Biochemist: The target is human Toll-like receptor 5 (TLR5): YKYDAYLCFSSKDFTWVQNALLKHLDTQYSDQNRFNLCFEERDFVPGENRIANIQDAIWNSRKIVCLVSRHFLRDGWCLEAFSYAQGRCLSDLNSALIMVVVGSLSQYQLMKHQSIRGFVQKQQYLRWPEDLQDVGWFLHKLSQQI

The starting nanobody, numbered sequentially like the target, is: EVQLVESGGGLVQPGGSLRLSCAASGFTFSDYAMGWFRQAPGQEREFVALISWSGGKTYYSDSAKGRFTISRDNAKNTVYLQMNSLKPEDTGVYFCAATEYIYDSSGTYDYWGQGTQVTVSS

Here is the predicted structure of the unmutated complex.
């Protein structure tokens, strides 16, 4: 694989993703970081079809990390990427899709969205902690799943 | 259309108390973490206190711990800062801020108020 993980997130969440995740995980942000990550704002080919870029990112990445926020759930491209990544996971022996819930989203709110409902029902997701003391532990756990 | 409006600032003597309020509109208040920051003239803006969207977790700067209490009322779309045992070094403009997500106490906030002046002087 070209990338350790593709990070799928709404562009409205980019500043948070950069400061919370990329600065701690991505090798281009620091040579002490562990992973070669892919994300739209840096790695997508300008001028190419957006769905083609998403599909290429999914197939060229060992893992797909979907950062499911309120903005993610309102973005048709993000929901399509989630559905497409699920199709890849069904064709692979190992689960490649990691779902991370971000923000004040209840299970009831998450269950309203058919694309993610299977993961929500099985509680097959990580939740970004409300408690800042747990952020270090969360990053370690996410790193183990990547 | 998003507004954060601070109130409750003023002039107070050392050892006194003030209660700051921040009324929020234009977004779903219960989805946001709320913070208080302060800035003295010629100084960088500094973190004072943070409360999570549920109100279940609070964080304070070292200078605020034990003297200041952040609270929120999601029914009134309002966050408060109770400031007790005020010192001259607490003087500055106090800003309310809102963000959907926190990753540390001094992180990036989506919305900011215009501020309210607090002056602690003899």
């Amino acid at each position: 694989y070209k990338y350790d993980a593709y990070l799928c997130f709404s562009s409205k969440d980019f500043t948070w993703v950069q400061n919370a995740l990329l600065k701690h995980l991505d090798t281009q942000y620091s040579d002490q970081n562990r992973f070669n990550l892919c994300f739209e704002e840096r790695d997508f080919v300008p001028g190419e079809n957006r769905i083609a870029n998403i599909q290429d990112a999914i197939w060229n990445s060992r893992k797909i990390v979907c950062l499911v926020s309120r903005h993610f759930l309102r973005d048709g491209w993000c929901l399509e990427a989630f559905s497409y990544a699920q199709g890849r996971c069904l064709s692979d022996l190992n689960s490649a899709l990691i779902m991370v819930v971000v923000g004040s989203l209840s299970q009831y709110q998450l269950m309203k969205h058919q694309s993610i409902r299977g993961f929500v029902q099985k509680q097959q997701y990580l939740r970004w902690p409300e408690d800042l003391q747990d952020v270090g532990w969360f990053l370690h756990k996410l790193s183990q799943q990547i | 259309e998003v507004q954060l409006v601070e109130s409750g600032g003023g002039l107070v003597q050392p050892g006194g108390s003030l209660r700051l309020s921040c009324a929020a509109s234009g977004f779903t208040f219960s989805d946001y973490a709320m913070g208080w920051f302060r800035q003295a003239p010629g100084q960088e803006r500094e973190f004072v206190a943070l409360i999570s969207w549920s109100g279940g977790k609070t964080y304070y700067s070292d200078s605020a711990k034990g003297r200041f209490t952040i609270s929120r009322d999601n029914a009134k779309n309002t966050v408060y800062l109770q400031m007790n045992s005020l010192k001259p070094e607490d003087t500055g403009v106090y800003f309310c801020a809102a963000t959907e997500y926190i990753y540390d106490s001094s992180g990036t906030y989506d919305y900011w108020g215009q501020g309210t002046q607090v002056t602690v002087s003899s």

Structural biologist: Every structure here, and every gain, loss or neutral effect, is a computational estimate rather than a measurement.

Biochemist: What do the nanobody replacements K57T and T99V do?

Structural biologist: The mutant scores above the start and becomes the current lead. In CDR2, Lys57 forms a salt bridge with target Asp131; threonine gives that up but still rests against the aspartate. Position 99 in CDR3 has no lasting target contact before or after. The contacts don't explain the gain, and neither replacement can be credited alone.

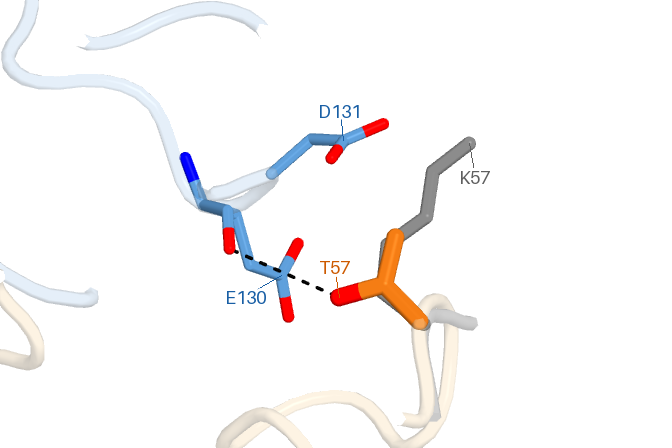
K57T near target Glu130 and Asp131, with the old side chain gray, the new one orange and target residues blue. The close-ups each come from a single predicted structure, whose polar contacts are dashed; the text counts only contacts that most of the models share.

Biochemist: What about T57S, Y59D and A98R?

Structural biologist: Together they are predicted to be severely damaging. Binder Tyr59 hydrogen-bonds to target Asp131 and the Leu132 backbone. Aspartate loses those bonds and brings negative charge toward target Glu130 and Asp131, a plausible source of repulsion. Binder Ser54 also loses its backbone bond to Glu130. Ser57 stays in contact, while Arg98, away from the interface, could disturb CDR3.

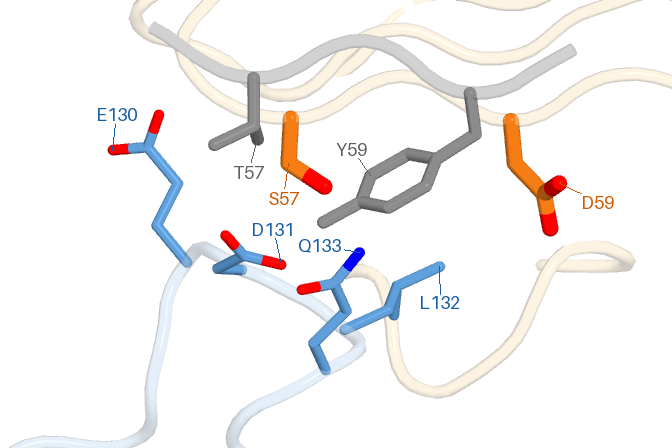
Y59D and T57S beside target Glu130, Asp131, Leu132 and Gln133.

Biochemist: And T57S with Y59F?

Structural biologist: That scores level with the current lead, which stays. Phenylalanine also loses the tyrosine's hydrogen bonds, but is uncharged and lies against target Leu132 and Gln133, while Ser57 still meets target Asp131. The bonds therefore seem dispensable.

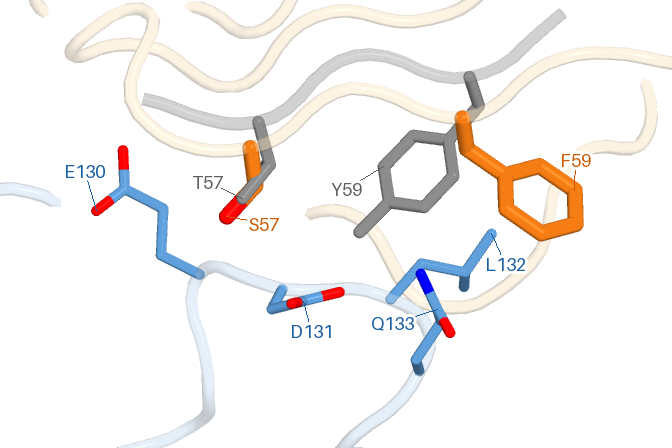
Y59F and T57S with target Glu130 through Gln133.

Biochemist: How does G55Y fare?

Structural biologist: It is far less likely to bind, by the model. Either residue at this CDR2 position only grazes target Glu130, but contacts shift elsewhere: binder Asp31 loses its hydrogen bond to target Ser104, Thr57 leaves target Asp131, and Tyr32 engages target Arg70. Glycine may allow a loop shape that tyrosine cannot adopt.

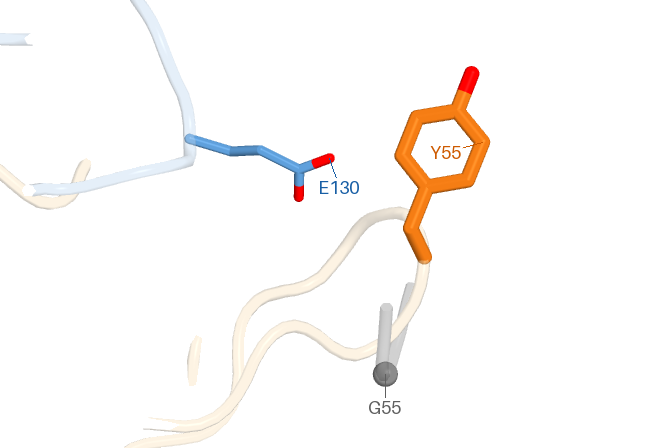
G55Y near target Glu130, with the old binder laid onto the new pose.

Biochemist: What happens with A33Y, T57S and S105R?

Structural biologist: This mutant scores far above the current lead and takes its place. In CDR1, Ala33 makes no lasting contact, whereas tyrosine reaches target Glu130, lying against it and hydrogen-bonding to its backbone. Ser57 keeps the contact with target Asp131, and Arg105, like the serine before it, only brushes target Leu132. Binder Glu100 lets go of target His71 but also escapes the like charge of target Asp13. Tyr33 is the likeliest contributor, though no mutant isolates it.

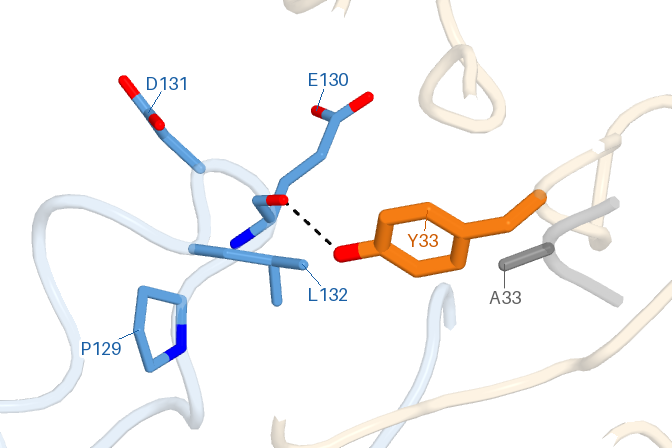
A33Y among target Pro129, Glu130, Asp131 and Leu132.

Biochemist: From there, what of Y59L, I102M and R105A?

Structural biologist: They are predicted to be tolerated, with no gain, and are not kept. Leu59 drops the tyrosine's hydrogen bonds and leans on target Leu132 and Gln133. In CDR3, Met102 preserves isoleucine's hydrophobic contact with Leu132 and the backbone bond to target Trp128. Position 105 remains peripheral.

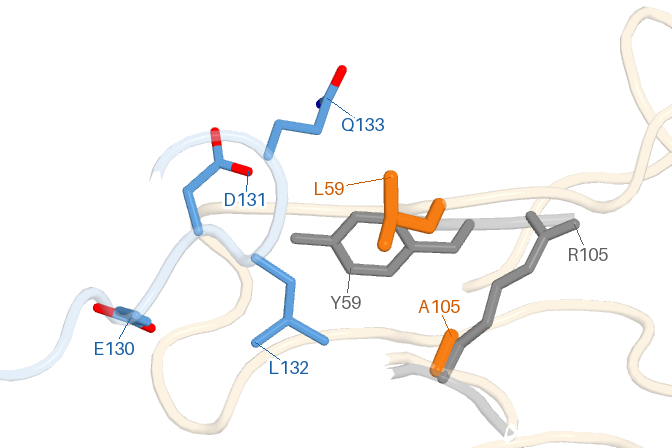
Y59L and R105A near target Glu130 through Gln133.

Biochemist: And Y103L alone?

Structural biologist: It is computed to be unfavorable. Leucine touches the same target residues as tyrosine, Asn19, Ala20 and Trp128, but its CDR3 neighbors suffer: Tyr101 loses contact with target Gly103, and Ile102 loses its backbone bond to Trp128. The aromatic ring may hold this stretch of loop in position.

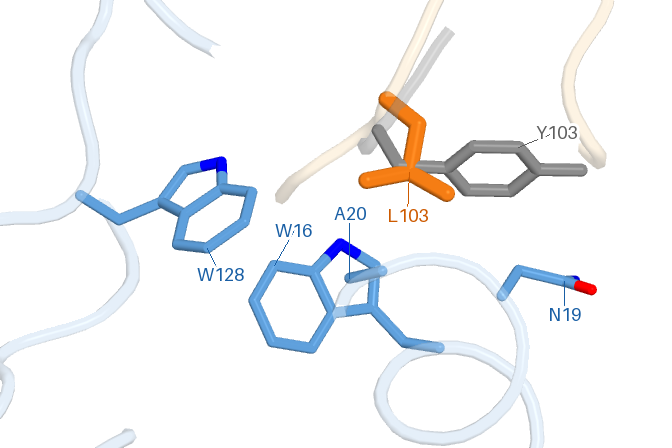
Y103L with target Trp16, Asn19, Ala20 and Trp128.

Biochemist: What does R105A do alongside S106E?

Structural biologist: The pair is computed to be neutral, so the current lead stands. Alanine skims target Leu132 much as arginine does, and neither serine nor glutamate at 106 engages the target. Arg105's positive charge appears unnecessary.

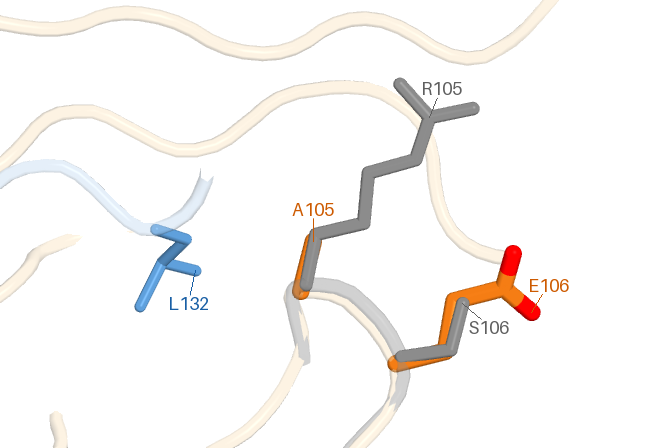
R105A and S106E with target Leu132.

Biochemist: Suppose Y59L, R105A, S106E and T108R come together?

Structural biologist: The mutant is about as likely to bind as the current lead, by the model, and is set aside. Arg108 hydrogen-bonds to target Thr15, which threonine scarcely reaches. Leu59 rests on target Gln133 without the tyrosine's bonds, while binder Ser57 picks up a bond to target Asp131. Positions 105 and 106 stay marginal. The gains and losses may cancel.

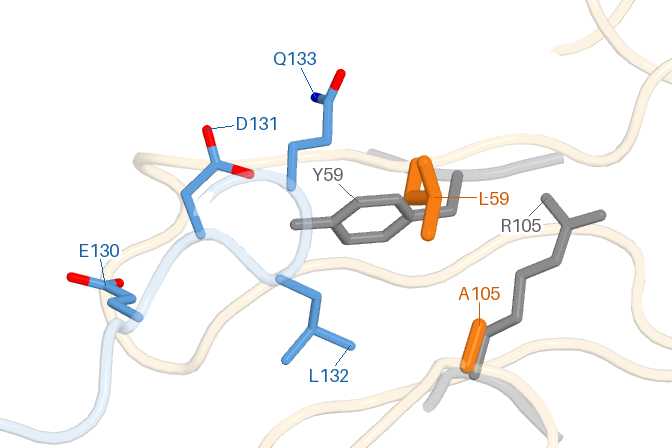
Y59L and R105A beside target Glu130, Asp131, Leu132 and Gln133.

Biochemist: And just R105A, S106E and T108R?

Structural biologist: These score level with the current lead, which remains. Ala105 and Glu106 again contribute little contact, and this time Arg108 only grazes target Thr15, so its hydrogen bond looks unreliable. Binder Tyr101 and Tyr103 gain bonds to target Ser69 and His24 respectively, without evident benefit.

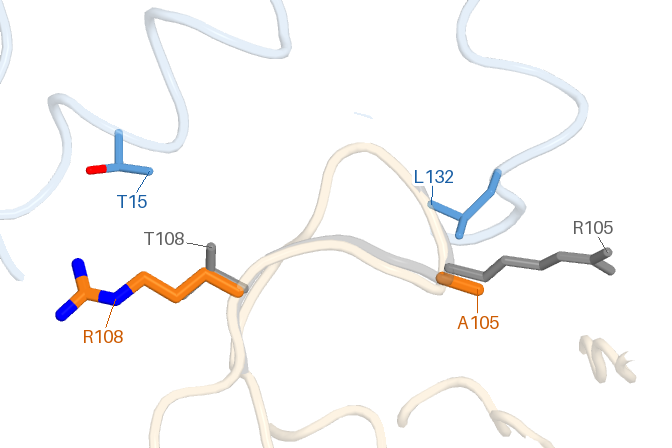
R105A and T108R with target Thr15 and Leu132.

Biochemist: How about Y59L, R105A and G107Q?

Structural biologist: That combination is predicted to be slightly advantageous and becomes the current lead. Leu59 loses the tyrosine's bonds and, like Ala105, hardly meets the target; position 107 has no lasting contact either way. Elsewhere, binder Tyr101 leaves target Asp13 to lie against His71 and bond to the Arg70 backbone, and binder Ile102 adds a backbone bond to target Trp16. Since the other replacements also occur in neutral mutants, Gln107 may be reshaping CDR3, but it is not isolated.

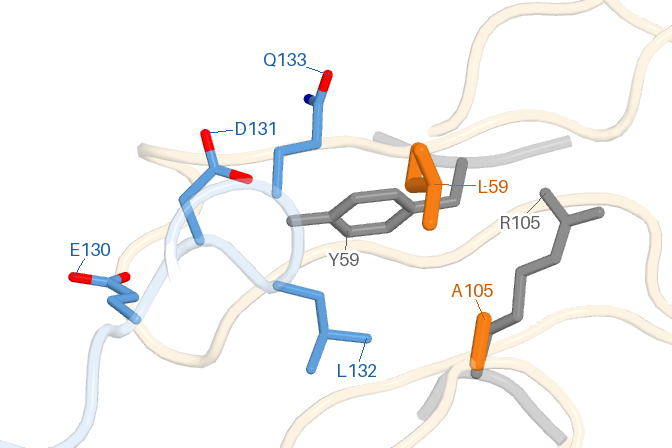
Y59L and R105A alongside target Glu130 through Gln133.

Biochemist: What does S106E do by itself in this background?

Structural biologist: It is computed to make no appreciable difference and is not retained. Neither side chain holds a target contact, consistent with a position facing solvent.

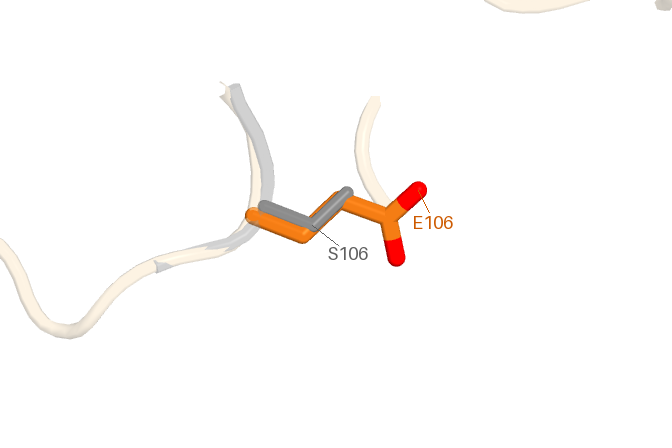
S106E, with no target residue close enough to draw.

Biochemist: And S106E with T108R?

Structural biologist: The mutant scores neither above nor below the current lead. Both positions are clear of the target before and after, so arginine again fails to secure target Thr15.

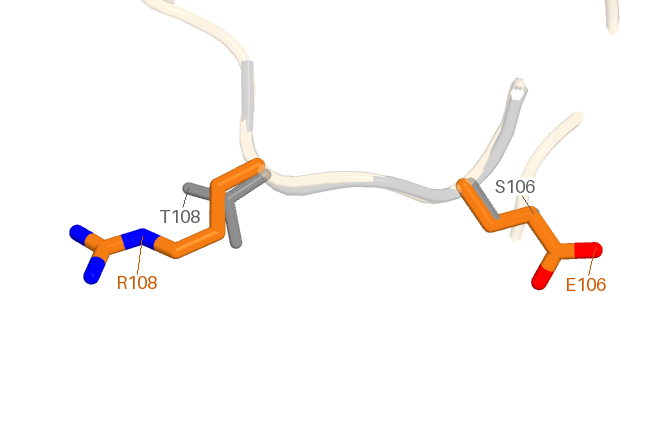
S106E and T108R, with no target residue near enough to show.

Biochemist: What about I102M, S106E and T108E?

Structural biologist: They are predicted to be tolerated, leaving the current lead in place. Met102 matches isoleucine's backbone bonds to target Trp16 and Trp128 and its contact with Leu132, as might be expected of a hydrophobic side chain of similar size. Neither glutamate finds a partner on the target.

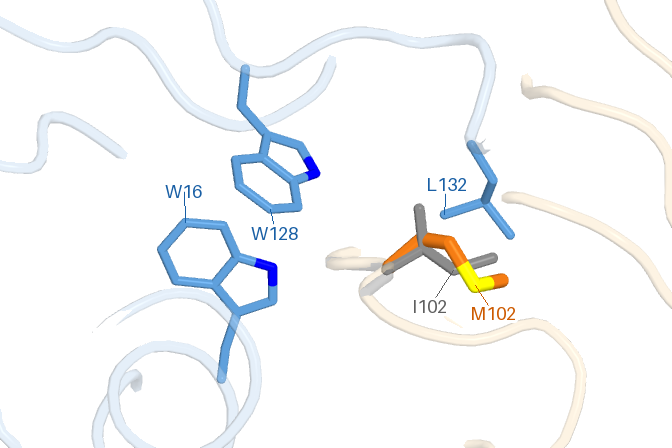
I102M among target Trp16, Trp128 and Leu132.

Biochemist: And L59F with S106E and T108E?

Structural biologist: By the model, it is no more or less likely to bind. Phe59 sits more fully against target Gln133 than leucine does, but binder Tyr101 loses its contacts with target Arg70 and His71, perhaps offsetting that. The glutamates remain unengaged.

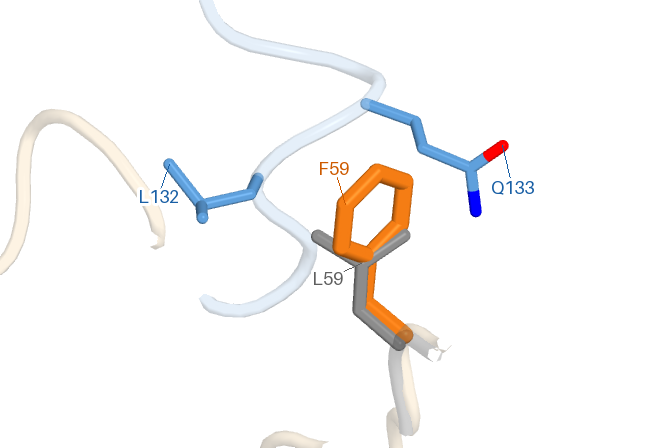
L59F beside target Leu132 and Gln133.

Biochemist: Which design comes out best overall?

Structural biologist: The one carrying A33Y, K57S, Y59L, T99V, S105A and G107Q. It scores far above the start, and its interface is predicted with confidence: EVQLVESGGGLVQPGGSLRLSCAASGFTFSDYYMGWFRQAPGQEREFVALISWSGGSTLYSDSAKGRFTISRDNAKNTVYLQMNSLKPEDTGVYFCAAVEYIYDASQTYDYWGQGTQVTVSS

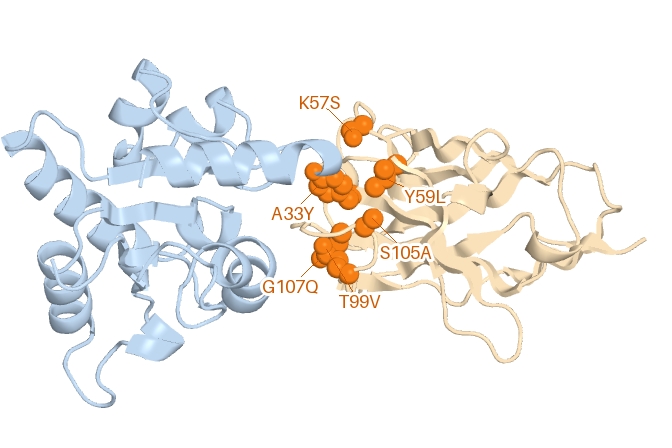
The whole final complex, with the target pale blue, the binder pale orange and side chains that differ from the start as orange spheres.

Biochemist: So what does this target want from a binder?

Structural biologist: The predictions favor surrounding target Glu130 with hydroxyls and aromatic rings, supplied by binder Tyr33, Ser52, Trp53 and Ser54, and pairing target Arg70 with acidic side chains, binder Asp31 and Glu100. In CDR3, they favor aromatic Tyr101 and Tyr103 around target Trp16, with isoleucine or methionine at 102 against target Leu132. Of these positions, only 33, 102 and 103 are varied, so the case for the others rests on contacts alone.

Binder position 57 accepts a small polar residue, 59 accepts tyrosine, phenylalanine or leucine, and charge at 105, 106 or 108 seems to matter little. The predictions argue against tyrosine in place of Gly55, leucine in place of Tyr103 and, less certainly because they come together, arginine at 98 or aspartate at 59 beside the target's acidic loop.